Antibody Fv variants against a type I restriction modification specificity protein

The target is a type I restriction modification DNA specificity domain-containing protein from Bacteroidota.

Target sequence: MKIKTHQINKEYTGEYFFILSKGNNAGKPLAQPCANCFVLLADDARQKEDLFWLCFGLWQGGFFLPFLCGSVIPFIHLGDLRKIISQAGEKVAQKPEPFAQAVQLLNRLSAHQENIKAQLKLIQEAKRALMHKLLK

Starting Fv, with the heavy chain (HC) and light chain (LC) each numbered sequentially: VH: EVQLVESGGGLVQPGGSLRLSCAASGFSFFMYNMNWVRQAPGKGLEWVGQIKSIMDSYTTHYAESVKGRFTISRDDSKNSLYLQMNSLKTEDTAVYYCARLIIIGSPSDYWGQGTTVTVSS VL: DIVMTQTPLSLSVTPGQPASISCKSSQSLVNSYGINLLNWVLQKPGQSPQRLIYEASKRSSGVPDRFSGSGSGTDFTLKISRVEAEDVGVYYCMQSLELYTFGQGTKLEIK

Folding the sequences together gives this model.
């Protein structure tokens, strides 16, 4: 696999995905490019999916946060990103079945989290509506 | 080979409900935003809504004409996209397409063959 | 909301002759990269839609070079240099800058 800075209007062949380079969410994997991202070039479709999930898990687990630089707009250096992904990838390669199970759990937890967020918003709207009705 | 296959269409009375399904295969479904697009008889294409991938927390967006009545969901473990349609109106009569629409850097979209929903008394 | 307006809404063409379809958007379709997020979609009779052109001027895989897209900002054009019988169908422009919006469609028929 190879990770590079994405260049504006560059198109790629084969298997690839993008990784956000700036903001508090630096390290977030993306299916399509944005203004500030890296591209990860995978050797095949299986490696792309595995590395995408690895990057997603690292981002969700806060593994990129200690490496964010900058005082106004955080960013991650390409060298640090490569190192984190490569080291995590080696550890995961030693434990492929636990990693596959972790990916399935991440999917379920993320879906459940969105359901909880939706319920929380409905509760907040109900509280606001109650007081607005009372004080009209 | 990429395939999107819609199902669940049928005849329903105004005010009724219907649930459409879309089975995906041949690509990494979990990575992509997925869309519903409809076409009323003799009319043009109308975007209905989108569900984002896990990367954007499965957030949903809807056309104003269906907001509050339609709910899009997905199950990445089953490679499936869903459209729950409630409070159906005769204006909702259409062929409903499931689609993977790419914004940048892809020469290819994928569309299903569509499933027909008829809302009639 | 971005409104997409196509002209003409119907077009009847003699085989071998050129055809041209105009699409105008209510606001610029240029993203932060300077890319025009305007697409052309063809729906042949009895078939699902298929994208012909993306990023205003790039042809999708397998699309003949007689199809060309041009324009920028708010004004876009699809041209077919030599219409063939297989080109019959409805052509839609579609913006992809903010979600998706289709034009009304242009029905292409053979005289």
């Amino acid at each position: 696999m190879k990770i590079k800075t994405h260049q504006i209007n560059k198109e790629y062949t084969g298997e690839y995905f993008f990784i956000l380079s700036k903001g508090n969410n630096a390290g977030k994997p993306l299916a399509q490019p944005c203004a500030n991202c890296f591209v990860l070039l995978a050797d095949d479709a299986r490696q792309k999916e595995d590395l995408f999930w690895l990057c997603f898990g690292l981002w969700q687990g806060g593994f990129f946060l200690p490496f964010l630089c900058g005082s106004v707009i955080p960013f991650i250096h390409l060298g640090d990103l490569r190192k984190i992904i490569s080291q995590a990838g080696e550890k995961v390669a030693q434990k492929p079945e636990p990693f596959a199970q972790a990916v399935q759990l991440l999917n379920r937890l993320s879906a459940h989290q969105e359901n909880i967020k939706a319920q929380l918003k409905l509760i907040q709207e109900a509280k606001r509506a109650l007081m607005h009705k009372l004080l009209k | 080979e990429v395939q999107l296959v819609e199902s669940g269409g049928g005849l329903v009375q105004p005010g009724g409900s219907l649930r459409l399904s879309c089975a995906a295969s041949g690509f990494s479904f979990f990575m992509y935003n997925m869309n519903w697009v409809r076409q009323a008889p003799g009319k043009g294409l109308e975007w209905v809504g989108q569900i984002k991938s896990i990367m954007d927390s499965y957030t949903t967006h809807y056309a104003e004409s269906v907001k509050g009545r339609f709910t899009i969901s997905r199950d990445d473990s089953k490679n499936s996209l869903y459209l729950q349609m409630n409070s159906l109106k005769t204006e909702d009569t259409a062929v409903y397409y499931c689609a993977r629409l790419i914004i940048i850097g892809s020469p290819s979209d994928y569309w299903g063959q569509g499933t027909t929903v008829t809302v009639s008394s | 909301d971005i409104v997409m307006t196509q002209t003409p809404l119907s077009l009847s063409v003699t085989p071998g002759q050129p055809a041209s379809i105009s699409c105008k958007s209510s606001q610029s379709l240029v993203n932060s990269y300077g890319i025009n997020l305007l697409n052309w979609v063809l729906q042949k009779p009895g078939q699902s839609p298929q994208r012909l052109i993306y990023e205003a001027s790039k042809r999708s895989s397998g699309v003949p070079d007689r199809f060309s897209g041009s324009g920028s900002g708010t004004d876009f054009t699809l041209k077919i240099s030599r219409v063939e019988a297989e080109d019959v169908g409805v052509y839609y422009c579609m913006q992809s800058l903010e979600l998706y919006t289709f034009g009304q469609g242009t029905k292409l028929e053979i005289k």

All structures and effects on binding described here are computed, with each outcome judged from a predicted interface and none measured.

The first variant is HC Met55Trp, which puts a bulky indole in place of a flexible side chain in CDR-H2. The starting design has no reliable pose, so Met55 has no contacts to assign. Predicted binding is reduced. The variant cannot be placed with confidence either, which leaves the loss unexplained.

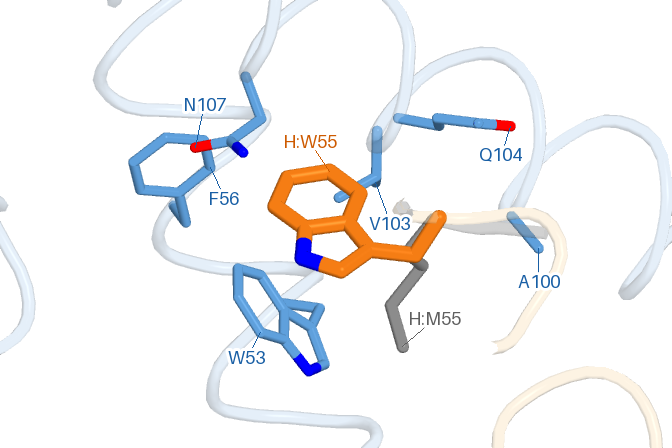
HC Met55Trp near target Trp53, Phe56 and Asn107, with the old binder laid onto the new pose; the old side chain is gray, the new one orange and target residues blue. These views use one predicted model apiece and draw its polar contacts as dashes; the text counts only contacts that most of the models share.

HC Tyr58Val exchanges an aromatic CDR-H2 residue, its partners likewise unknown, for a small branched one. The result is a predicted loss. The pose stays uncertain, so no particular contact accounts for it.

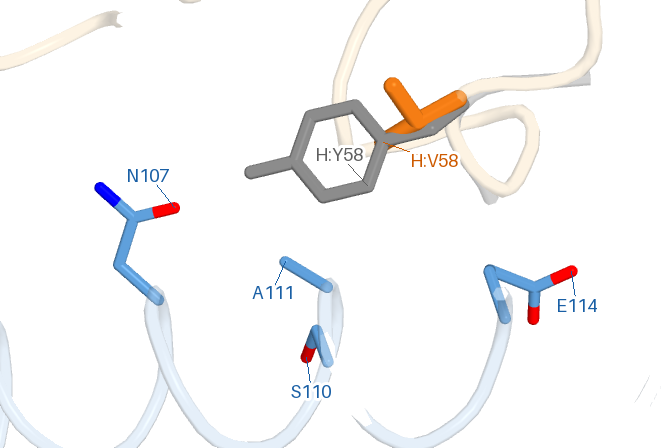
HC Tyr58Val with target Asn107, Ser110, Ala111 and Glu114.

In CDR-H3, HC Ile103Thr makes a hydrophobic residue with no assignable contacts smaller and more polar. This variant is predicted to bind more weakly. Again there is no dependable pose to interpret, and the starting design remains the running best.

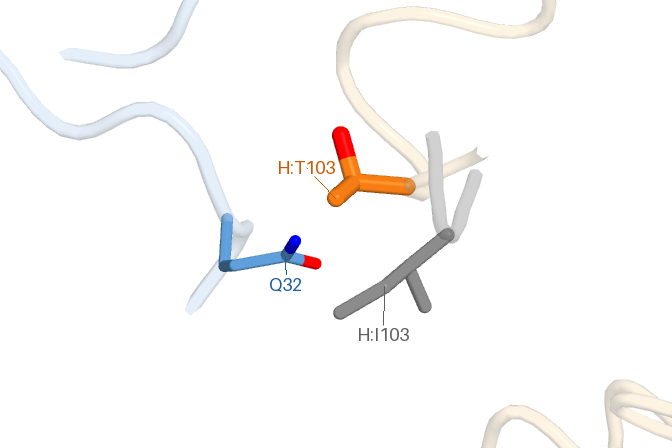
HC Ile103Thr beside target Gln32, with the old binder laid onto the new pose.

LC Tyr33Asp replaces a CDR-L1 ring, also without known partners, with a short acidic side chain. Predicted binding is improved, and the replacement is carried forward. The complex now has a credible pose, in which Asp33 lies against target Ile8 and Ala35 and hydrogen bonds to the Ala35 backbone. A small hydrogen bond acceptor probably fits these target loops better than a long aromatic residue.

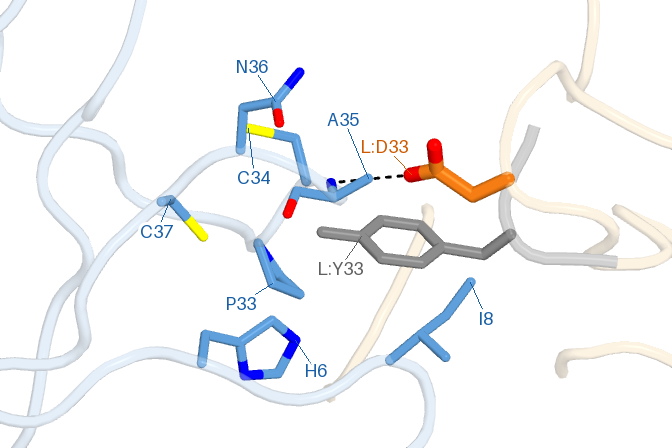
LC Tyr33Asp among target residues including Ile8, Pro33, Cys34 and Ala35.

Next comes HC Met55Pro. In the running best, Met55 touches target Pro29, Phe52 and Phe56 and makes a backbone hydrogen bond to target Lys28. The predicted gain is large, and this variant becomes the running best. Pro55 rests against target Lys28, Pro29 and Phe52, without the hydrogen bond. Its compact ring may hold CDR-H2 in a suitable shape while still offering a nonpolar surface.

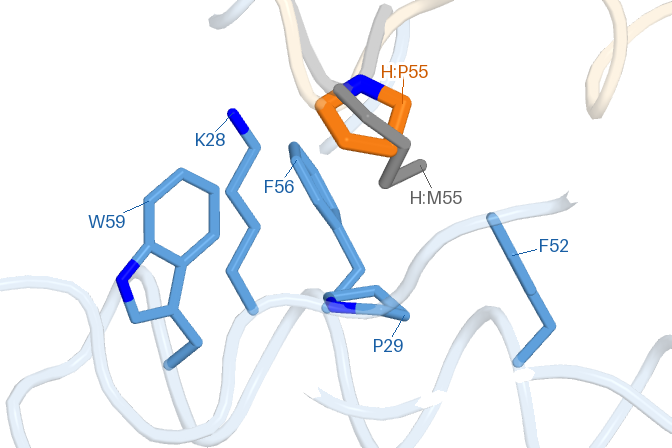
HC Met55Pro with target Lys28, Pro29, Phe52, Phe56 and Trp59.

HC Phe30Tyr adds a hydroxyl to the CDR-H1 ring that sits against Glu49, Phe52 and Trp53 on a target helix. Predicted binding is reduced. Tyr30 keeps those partners and hydrogen bonds to the Glu49 backbone, and HC Met31 reaches target Phe17. However, HC Ser28 loses its hydrogen bond and packing with target Glu49, suggesting that accommodating the hydroxyl costs more than it returns.

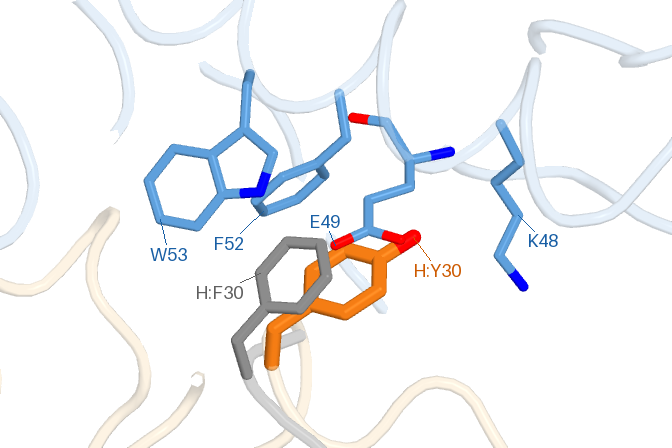
HC Phe30Tyr with target Lys48, Glu49, Phe52 and Trp53.

The neighbouring replacement, HC Met31Trp, enlarges a side chain that contacts target Ala31, Lys48 and Phe52. A large predicted loss follows. The Fv no longer has a reliable pose, so new contacts cannot be read. The rigid indole may simply be too big for the space that methionine occupies.

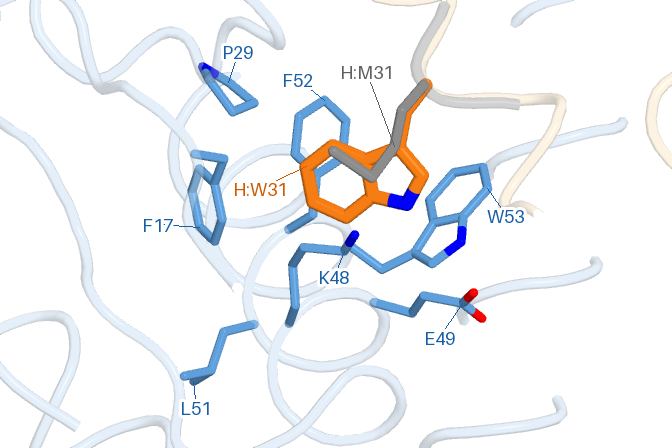
HC Met31Trp laid onto the earlier design's pose, near target Phe17, Lys48 and Phe52.

HC Asp56Tyr puts a neutral aromatic residue where CDR-H2 forms a salt bridge with target Lys28. The variant is predicted to bind much more weakly. Tyr56 touches target Leu30 and the salt bridge is gone. CDR-H3 also loses its backbone hydrogen bonds to target Gln32, along with the packing of HC Ile102 there. New contacts appear, including backbone hydrogen bonds from HC Pro55 to target Lys28 and from HC Gly105 to target Tyr16, but apparently do not compensate.

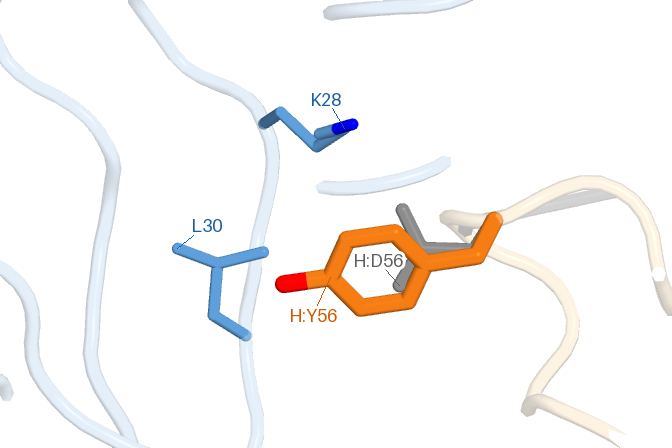
HC Asp56Tyr with target Lys28 and Leu30.

HC Asp56Pro exchanges the same partner of target Lys28 for a proline directly after HC Pro55. Predicted binding is sharply reduced, and no trustworthy pose remains. Loss of the charge pair is a likely cause, although consecutive prolines could also distort the loop.

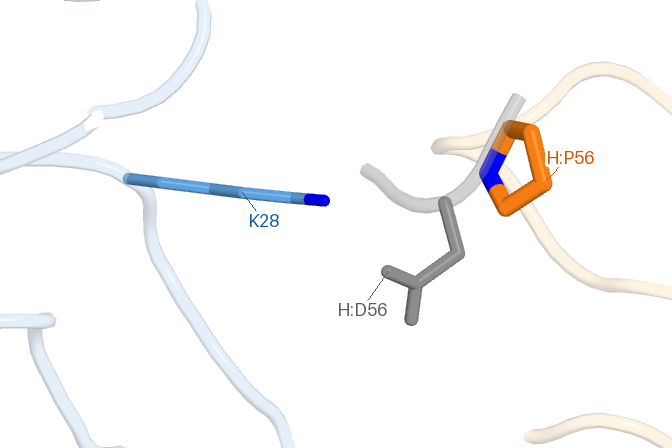
HC Asp56Pro beside target Lys28.

With HC Asp56Ile, a branched hydrocarbon takes the place of the carboxylate facing target Lys28. This too gives a large predicted loss, with an uncertain pose. Aromatic, cyclic and aliphatic replacements all remove the negative charge, so the salt bridge is the simplest explanation for the preference for Asp56, which stays.

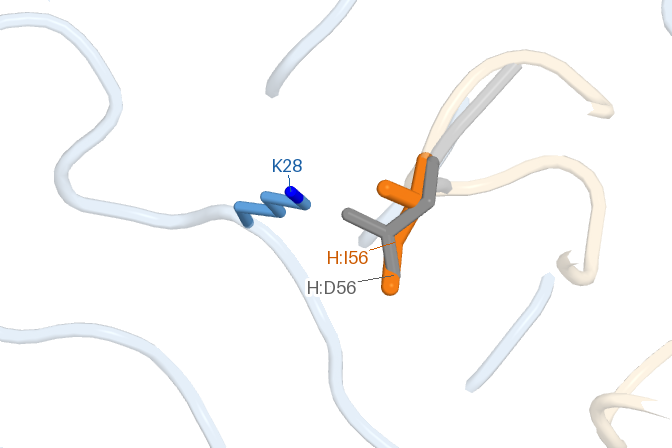
HC Asp56Ile laid onto the earlier design's pose, beside target Lys28.

HC Met31Glu introduces a charge where methionine meets target Ala31, Lys48 and Phe52. Predicted binding is greatly reduced. Glu31 forms a salt bridge with Lys48 and still touches Phe52, but HC Ser28 loses target Glu49 and HC Tyr32 loses target Ala31. A carboxylate may be poorly suited to this partly nonpolar site, and the new charge pair seems not to repay the disturbance along CDR-H1.

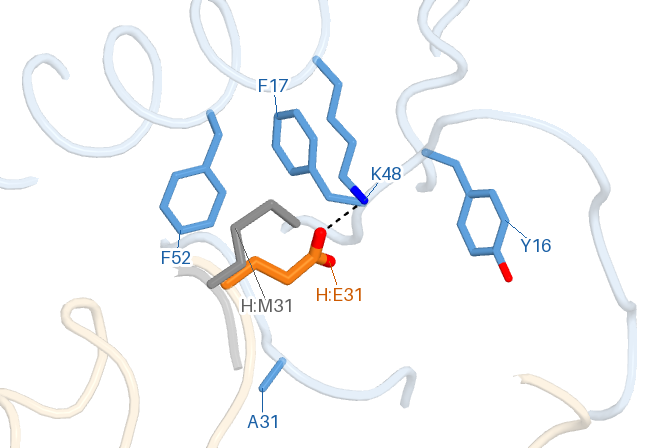
HC Met31Glu with target Tyr16, Phe17, Ala31, Lys48 and Phe52.

HC Tyr32Met swaps the CDR-H1 ring lying against target Ala31 for a flexible chain. The outcome is a large predicted loss. Met32 finds no consistent partner on the target. HC Ile102 loses its packing and HC Ile103 its backbone hydrogen bond at target Gln32, and LC Asp33 loses its packing against target Ala35, although HC Gly105 gains a backbone hydrogen bond to target Tyr16. These scattered changes suggest that the ring helps position other loops.

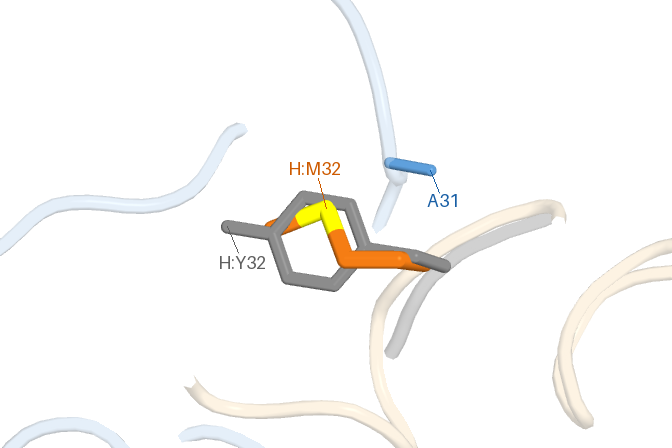
HC Tyr32Met beside target Ala31.

HC Phe30Ile places an aliphatic residue where the phenyl ring meets target Glu49, Phe52 and Trp53. The variant is predicted to bind more weakly. Ile30 touches the same residues, but as with tyrosine, HC Met31 picks up target Phe17 while HC Ser28 lets go of target Glu49. The particular shape of phenylalanine appears to seat CDR-H1 better than either alternative.

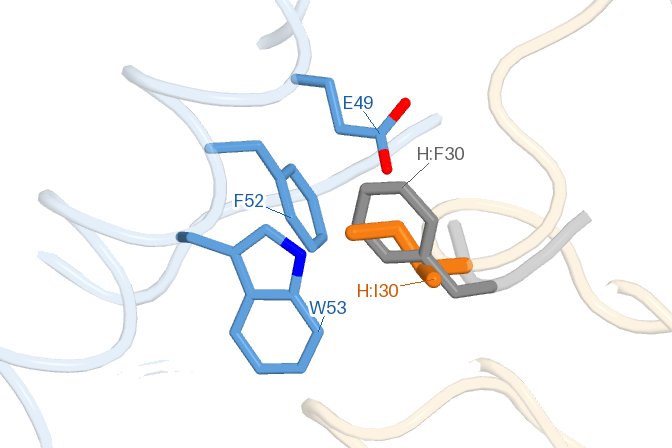
HC Phe30Ile with target Glu49, Phe52 and Trp53.

HC Tyr58Leu alters a residue that, in the running best, hydrogen bonds to Asn107 and leans on Glu114 in a helical stretch of the target. It brings a predicted loss. Leu58 contacts target Ala111 and Glu114 without the hydrogen bond. Nearby, HC Ile54 loses target Trp53 and HC Pro55 gains target Phe56. Either the ring or its hydroxyl could be what is missed, since leucine removes both.

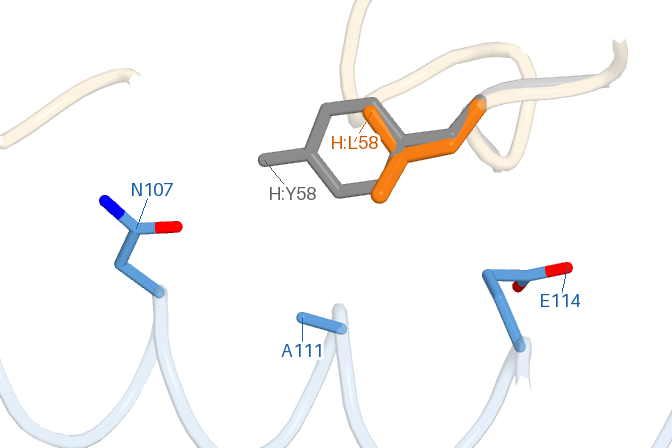
HC Tyr58Leu with target Asn107, Ala111 and Glu114.

HC Tyr58Trp substitutes a larger ring system for the same partner of target Asn107 and Glu114. Predicted binding is improved, making this the running best. Trp58 gives up those contacts and lies against target Ser110 and Ala111. The hydrogen bond to Asn107 therefore looks dispensable. Together with the losses for valine and leucine, this suggests that a broad aromatic face suits the small side chains on this part of the helix.

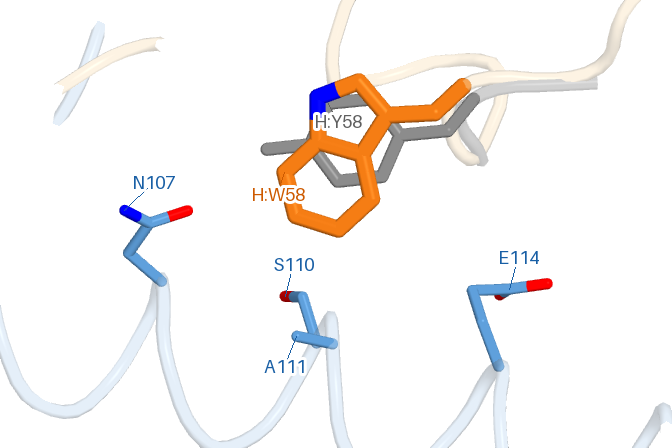
HC Tyr58Trp with target Asn107, Ser110, Ala111 and Glu114.

On that background, HC Met31Leu makes a conservative change to a residue now touching target Lys48 and Phe52. The variant is predicted to bind far more weakly. It has no dependable pose, so contacts offer no explanation. Since tryptophan and glutamate also fare badly, the site may need a side chain that is at once nonpolar, slender and flexible.

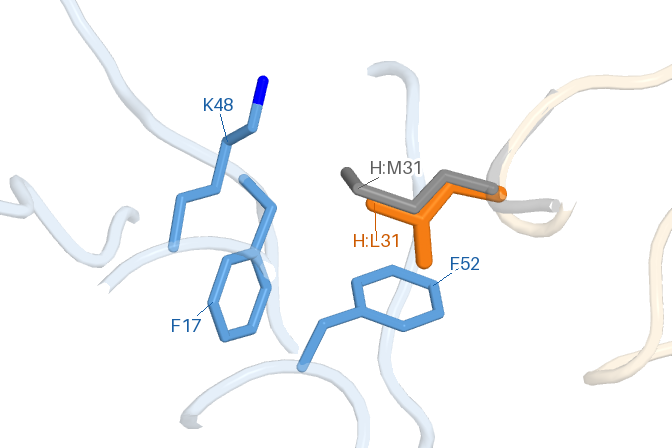
HC Met31Leu laid onto the earlier design's pose, near target Phe17, Lys48 and Phe52.

HC Pro55Met restores the starting residue where proline rests against target Lys28 and Phe52. Predicted binding is strongly reduced. Met55 regains the backbone hydrogen bond to Lys28 and touches target Pro29, Leu30 and Phe52. HC Ile54 also reaches target Asn107, and LC Glu55 is no longer close to the like charge of target Glu11. These seemingly helpful changes do not explain the loss, which fits the idea that proline contributes through loop shape.

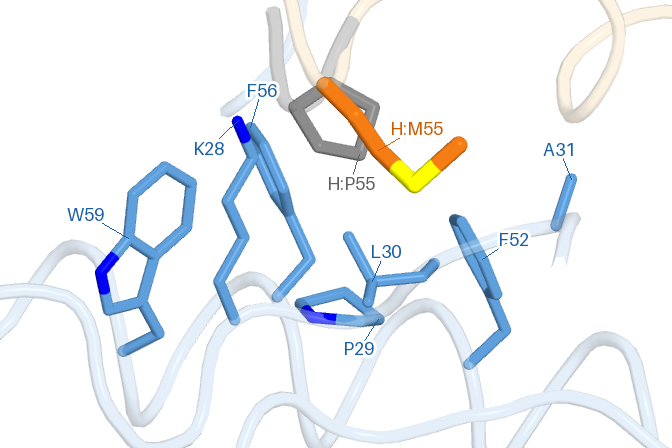
HC Pro55Met among target residues including Lys28, Pro29, Leu30 and Phe52.

The best design overall combines HC Met55Pro/Tyr58Trp with LC Tyr33Asp. Its interface is modelled with confidence, and it is predicted to bind much more tightly than the start.

Final sequence: VH: EVQLVESGGGLVQPGGSLRLSCAASGFSFFMYNMNWVRQAPGKGLEWVGQIKSIPDSWTTHYAESVKGRFTISRDDSKNSLYLQMNSLKTEDTAVYYCARLIIIGSPSDYWGQGTTVTVSS VL: DIVMTQTPLSLSVTPGQPASISCKSSQSLVNSDGINLLNWVLQKPGQSPQRLIYEASKRSSGVPDRFSGSGSGTDFTLKISRVEAEDVGVYYCMQSLELYTFGQGTKLEIK

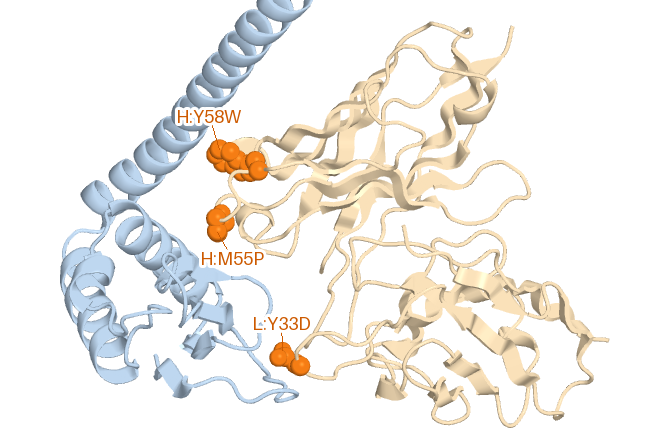
The whole final complex, with the target pale blue, the binder pale orange and the side chains that differ from the start as orange spheres.

The predictions favor a binder whose CDR-H1 and CDR-H2 cover the aromatic helix face formed by target Phe52, Trp53 and Phe56. That calls for a phenyl ring at HC 30, an unbranched methionine at HC 31 and a compact proline at HC 55, with HC Ile54 packing alongside. Around this patch they favor aspartate at HC 56 to pair with target Lys28, tyrosine at HC 32 against target Ala31, a broad aromatic at HC 58 over target Ser110 and Ala111, and a short acceptor at LC 33 for the backbone of target Ala35.

The modelled interface also includes the hydrogen bond from HC Ser28 to target Glu49 and the hold of HC Ile102 through Ile104 on target Gln32 and Pro33. LC Tyr54 and Lys58 engage target Glu11, though no variant tests them.

The predictions argue against removing the charge at HC 56, putting bulk, branching or an acid at HC 31, adding a hydroxyl at HC 30, using a larger residue at HC 55, or trading the rings at HC 30, 32 and 58 for aliphatic chains. A new hydrogen bond or salt bridge is not enough on its own, as several variants gain one while losing neighbouring contacts and are predicted to bind more weakly.